Mutating a nanobody against a bacterial metal-binding protein

The target is a metal-binding protein from Pseudomonadota: MSDSIHGHQVMELMLAHGQSLTKEALKSLMHKEFGEQARFHTCSAKEMDADELIAFLEKKGKFIHSEDGIETAADRICSH

The starting binder is a nanobody, numbered sequentially like the target: QVQLVESGGGLVQAGGSLRLSCAASGFTISTYVARWYRQAPGKEREWVAAISSSGSLIYYADSVKGRFTISRDNAKNTVYLQMNSLKPEDTAVYYCNVLRVDDDLGVDGYWGQGTQVTVSA

All structures and binding changes here are computational predictions, not measurements.

Is mutating the binder's leucine 105 to glycine and glycine 106 to proline, in CDR3, predicted to strengthen or weaken binding?

Prediction: It weakens binding relative to the starting design, which remains the reference, meaning the best so far. Leu105 rests against target His8, Met11 and Lys62, and Gly106 grazes target Lys62 and Asp75. The variant cannot be placed reliably, but lost packing or proline's rigid backbone could be responsible.

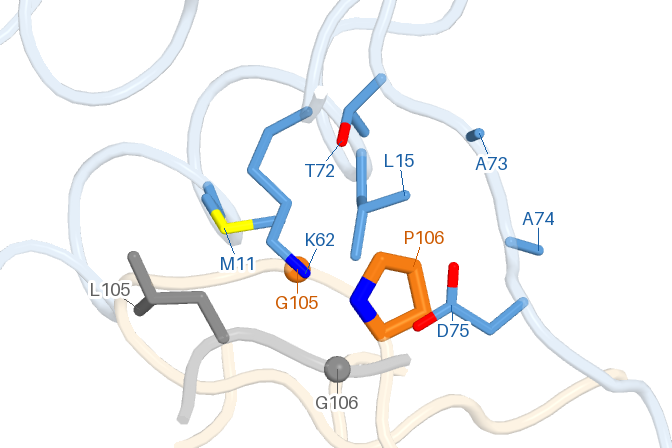
Leucine 105 to glycine and glycine 106 to proline on the reference pose, with old side chains gray, new ones orange and target residues, including Met11 and Lys62, blue. Dashes in these pictures mark polar contacts in a single prediction; the text goes by what most predictions agree on, which may be fewer bonds.

How does predicted affinity change with leucine 57 to glutamine and tyrosine 59 to isoleucine, in CDR2?

Prediction: It falls sharply. Both original residues touch target Leu13, and Tyr59 also covers target Ala16 and His17 and hydrogen-bonds to Glu33. The new contacts are uncertain, though glutamine is less hydrophobic than leucine and isoleucine lacks tyrosine's hydroxyl.

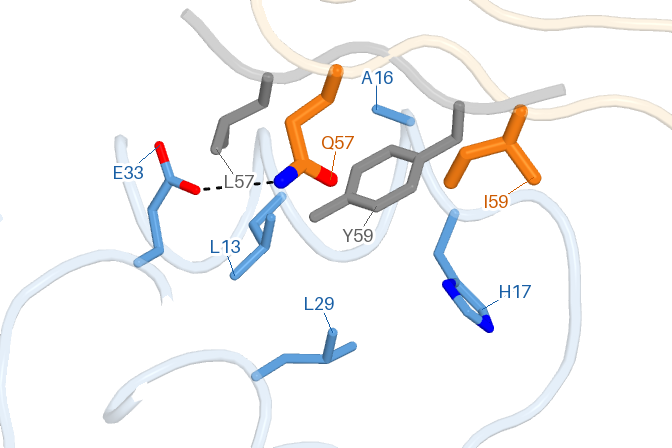
Leucine 57 to glutamine and tyrosine 59 to isoleucine, beside target Leu13, His17 and Glu33.

Do aspartate 103 to leucine and aspartate 108 to glutamine, in CDR3, make a stronger binder, a weaker one or no difference?

Prediction: A much weaker binder is expected. Asp103 only brushes target His6, His8 and Cys43, as Asp108 does target Arg76. Such faint contacts do not explain the drop, and no dependable complex emerges.

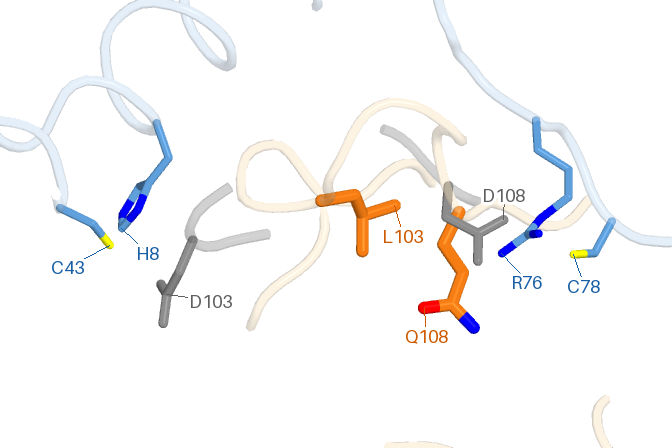
Aspartate 103 to leucine and aspartate 108 to glutamine on the reference pose, near target His8 and Arg76.

Suppose arginine 100 to glutamate and leucine 105 to glycine are introduced into CDR3. What happens to binding?

Prediction: It is expected to weaken. Arg100 has no lasting contact with the target, while glycine again removes the side chain lying on target His8 and Met11. The pose is unresolved, and the charge reversal may also contribute.

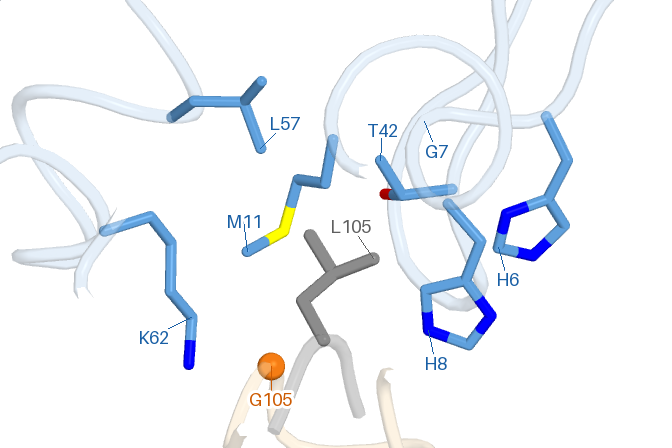
Leucine 105 to glycine, beside target His8, Met11 and Lys62.

What is the binding consequence of leucine 105 to isoleucine and tyrosine 110 to serine, in CDR3?

Prediction: Modelled binding is reduced, with no clear docking position. Isoleucine branches closer to the backbone and may fit target His8 and Met11 less well, while serine lacks the ring that Tyr110 lays against target Cys78.

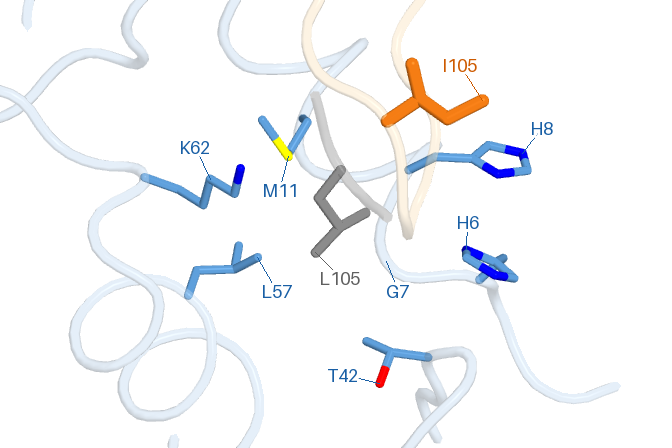
Leucine 105 to isoleucine on the reference pose, near target His8, Met11 and Lys62.

Does serine 53 to glutamate, in CDR2, compromise recognition of the target?

Prediction: Yes, predicted recognition suffers badly. In this reference, Ser53 hydrogen-bonds to target Glu12 through both side chain and backbone. The variant's placement is uncertain, but trading an engaged hydroxyl for a like charge plausibly disrupts that attachment.

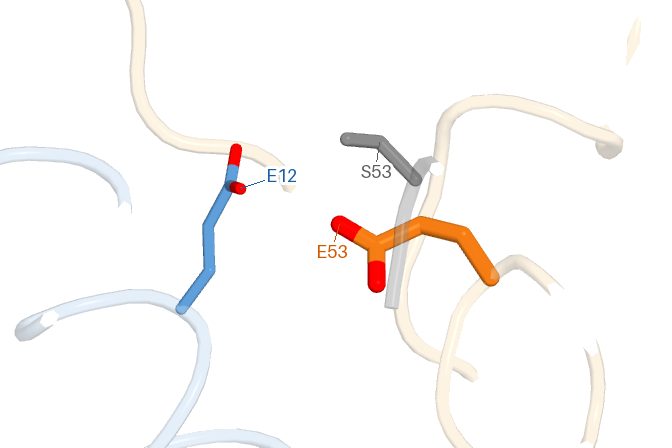
Serine 53 to glutamate, beside target Glu12.

Is arginine 35 to phenylalanine, in CDR1, predicted to strengthen or weaken binding?

Prediction: It is predicted to weaken it greatly. Arg35 only skims target Leu15, and the variant yields no trustworthy pose. Although a hydrophobic ring might seem suited to a leucine neighbor, the design loses out for reasons the contacts do not reveal.

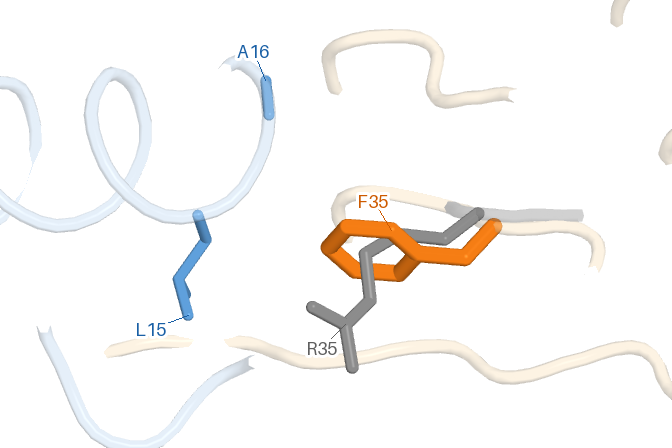
Arginine 35 to phenylalanine, beside target Leu15 and Ala16.

How does predicted affinity respond to tyrosine 59 to aspartate in CDR2 and leucine 105 to methionine in CDR3?

Prediction: It falls. Met105 keeps target His8 and Met11 and also reaches Gly7, Thr42, Phe56 and Leu57. Asp59 touches and hydrogen-bonds to target His17 but gives up tyrosine's contacts with Leu13, Ala16 and Glu33. Those losses may outweigh methionine's longer reach, though neither mutation is tested alone.

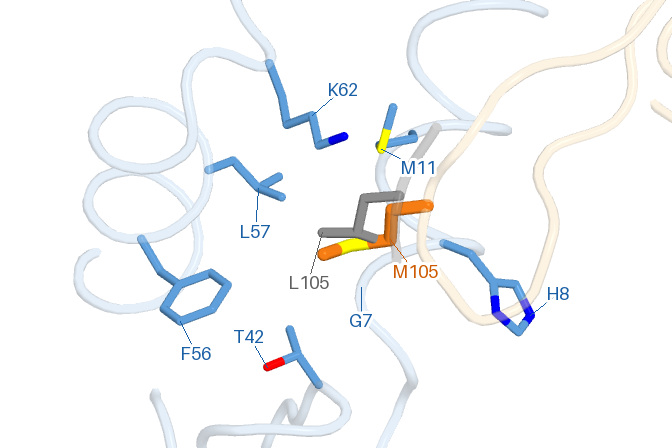
Leucine 105 to methionine, among target His8, Met11, Phe56 and Leu57.

Where do aspartate 103 to tyrosine and leucine 105 to aspartate, in CDR3, put the design: stronger, weaker or unchanged?

Prediction: It is computed to be far weaker. Asp103 hardly meets the target, whereas Leu105 covers target His8 and Met11. Burying a charge there is probably costly, although the variant's contacts cannot be established.

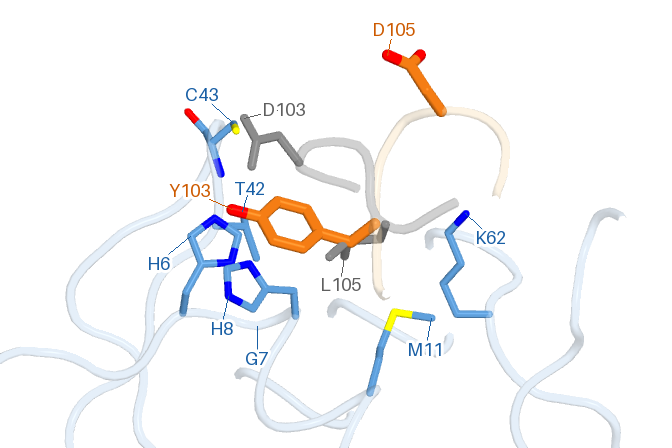
Aspartate 103 to tyrosine and leucine 105 to aspartate on the reference pose, near target His8, Met11 and Cys43.

Suppose CDR3 receives leucine 105 to arginine and glycine 106 to tyrosine. What happens to binding?

Prediction: It is expected to decline, and no convincing pose is found. Arginine puts a positive charge where leucine touches target Lys62, and tyrosine may crowd glycine's spot beside target Lys62 and Asp75.

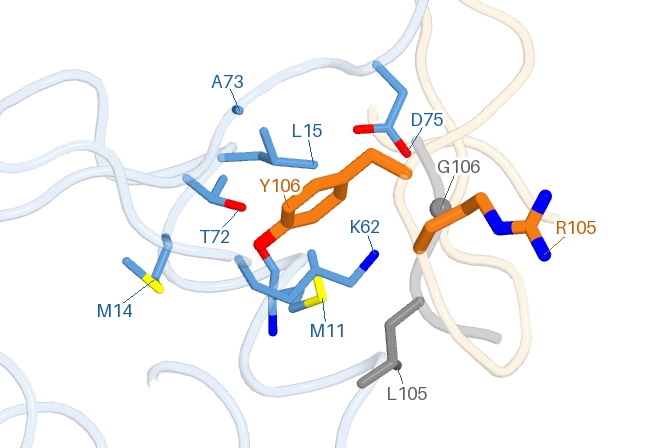
Leucine 105 to arginine and glycine 106 to tyrosine on the reference pose, near target Met11, Lys62 and Asp75.

What do threonine 28 to serine in CDR1 and aspartate 108 to tyrosine in CDR3 mean for binding?

Prediction: Modelled binding is enhanced, and this design becomes the reference. Tyr108 lies against target Arg76, which aspartate scarcely reaches, and aromatic rings pair well with arginine's flat, charged end. Binder Val107 also gains target Ala73, and framework Gln113 touches and hydrogen-bonds to target His80. Position 28 makes no steady contact either way, so tyrosine is the likelier contributor, though its effect is not isolated.

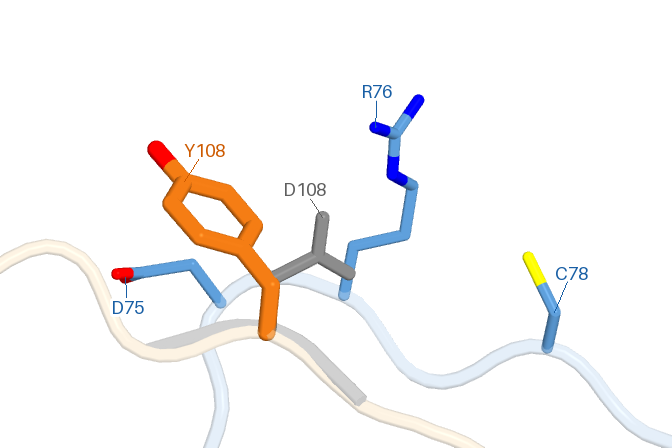
Aspartate 108 to tyrosine, beside target Asp75, Arg76 and Cys78.

Does glycine 109 to histidine, in CDR3, compromise recognition?

Prediction: Yes, predicted recognition is severely compromised. The backbone of Gly109 hydrogen-bonds to those of target Arg76 and Cys78. A bulky side chain may prevent that close pairing, although there is no reliable structure to check.

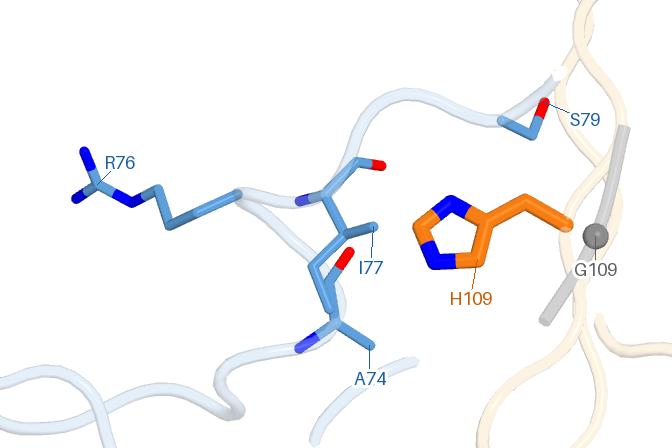
Glycine 109 to histidine, beside target Ala74, Arg76 and Ile77.

Are valine 107 to methionine and tyrosine 110 to tryptophan, in CDR3, predicted to strengthen or weaken binding?

Prediction: They are predicted to weaken it. Met107 adds target Leu15 and Thr72 but loses valine's backbone bond to target Arg76, while Trp110 keeps target Cys78. Binder Val2 and Gln113 lose hydrogen bonds to target His80, and binder Val33 leaves target Ala16. The extra bulk may disturb the surrounding fit.

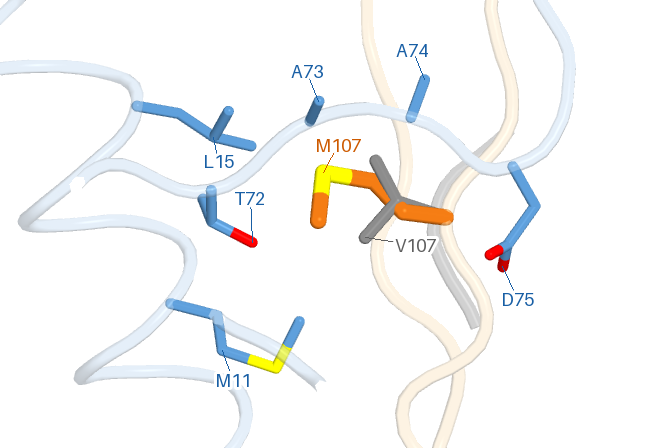
Valine 107 to methionine, among target Leu15, Thr72, Ala73 and Ala74.

What change in predicted affinity follows leucine 57 to phenylalanine and tyrosine 59 to serine, in CDR2?

Prediction: It rises, and both mutations join the reference. Phe57 keeps target Leu13 and Glu33 and adds Ala16, His17 and Leu29. Ser59 gives up tyrosine's bond to target Glu33 and most of its packing, but hydrogen-bonds to the backbone of target Ala16 and His17. The pair looks complementary, with the new ring covering surface that tyrosine vacates.

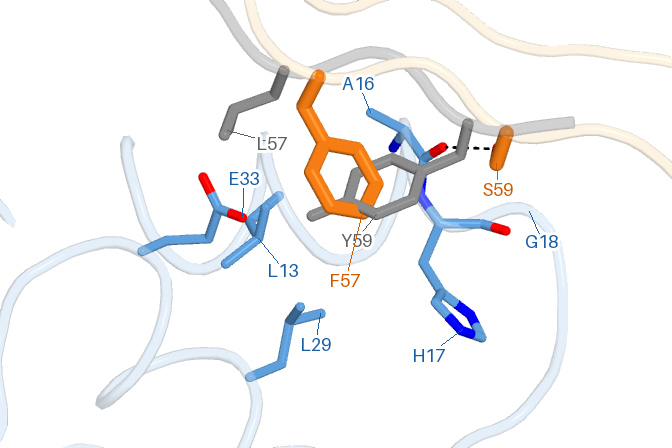
Leucine 57 to phenylalanine and tyrosine 59 to serine, beside target Leu13, Ala16, His17 and Leu29.

On this reference, does serine 53 to glutamate, in CDR2, give a stronger binder, a weaker one or no change?

Prediction: A stronger binder is expected, and it becomes the reference. Ser53 by now only grazes target Glu12, so it has no hydrogen bonds there to lose, which may be why the earlier penalty disappears. Glu53 presses against Glu12 despite their like charges, leaving the gain only partly explained. Binder Arg35, Val107 and Tyr108 gain target Leu15, Thr72 and Asp75 respectively, while Leu105 loses target Gly7.

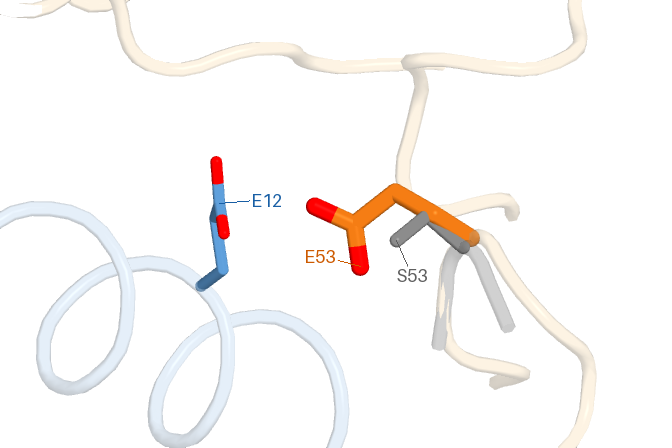
Serine 53 to glutamate, next to target Glu12.

Suppose serine 59 to tyrosine in CDR2 and tyrosine 108 to aspartate in CDR3 restore two starting residues. What happens to binding?

Prediction: It is expected to weaken greatly, with no settled pose. The mutations remove the serine bonded to target Ala16 and His17 and the ring on target Asp75 and Arg76. Tyr59 may also compete for space with binder Phe57.

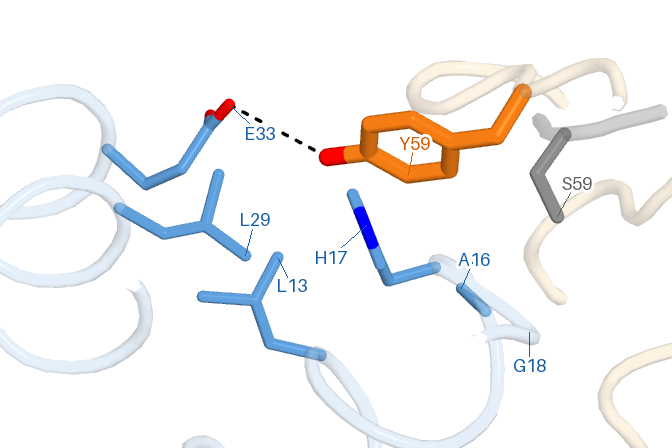
Serine 59 to tyrosine, beside target Ala16, His17 and Glu33.

What is the binding consequence of valine 101 to isoleucine and aspartate 102 to glutamine, in CDR3?

Prediction: Computed binding is much reduced. Ile101 keeps target His8, Met11 and Glu12 and adds Leu15, while position 102 still only brushes target His8. Among other shifts, binder Arg35 gains a salt bridge to target Asp75, and binder Val2 and Glu53 lose packing against target His80 and Glu12 respectively. These mixed changes do not account for so large a drop.

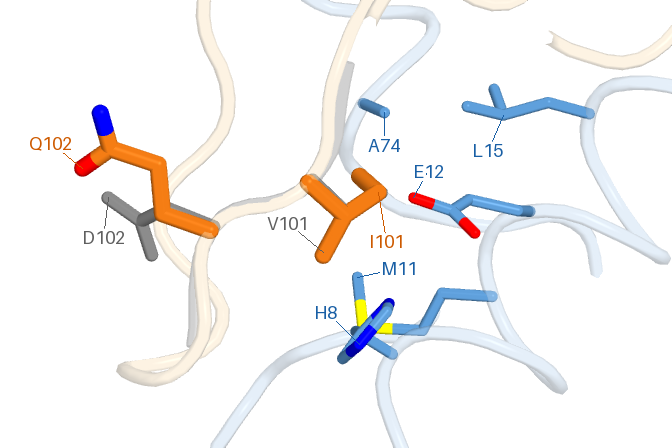
Valine 101 to isoleucine and aspartate 102 to glutamine, near target His8, Met11, Glu12 and Leu15.

The best design overall carries threonine 28 to serine, serine 53 to glutamate, leucine 57 to phenylalanine, tyrosine 59 to serine and aspartate 108 to tyrosine, and is predicted to bind far better than the start: QVQLVESGGGLVQAGGSLRLSCAASGFSISTYVARWYRQAPGKEREWVAAISESGSFISYADSVKGRFTISRDNAKNTVYLQMNSLKPEDTAVYYCNVLRVDDDLGVYGYWGQGTQVTVSA

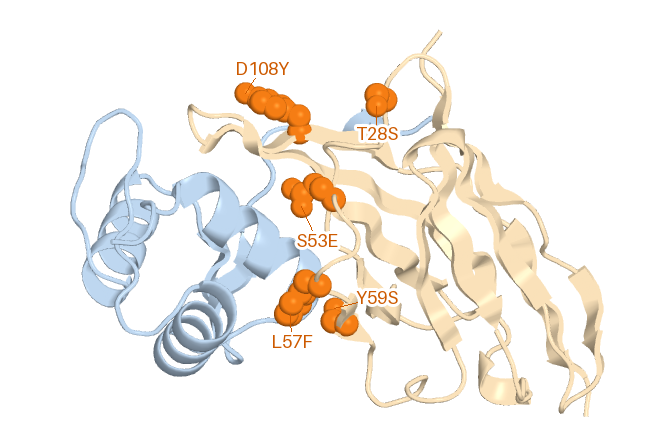
The final complex, with the target pale blue, the binder pale orange and side chains that differ from the start as orange spheres.

What does this target want from a binder? The predictions favor backbone pairing between binder positions 107 to 113 and the target's tail, from Asp75 to His80. That stretch does best with compact valine at 107, an aromatic ring at 108 against target Arg76, glycine at 109 and tyrosine at 110. Against target His8 and Met11, they favor keeping the hydrophobic Val101 and Leu105, although replacements there come only in paired mutations. In CDR2, they favor an aromatic residue at 57 over target Leu13, Ala16 and Leu29, together with a small hydrogen-bonding residue at 59. Glutamate at 53 is favored only in the later setting, where serine no longer bonds to target Glu12.

The predictions disfavor bulk at 109, phenylalanine in place of Arg35, and designs that put glycine or a charge at 105. They also suggest caution with binder Asp102 and Asp103, despite how lightly these touch the target, and with larger side chains that add packing at the expense of backbone hydrogen bonds.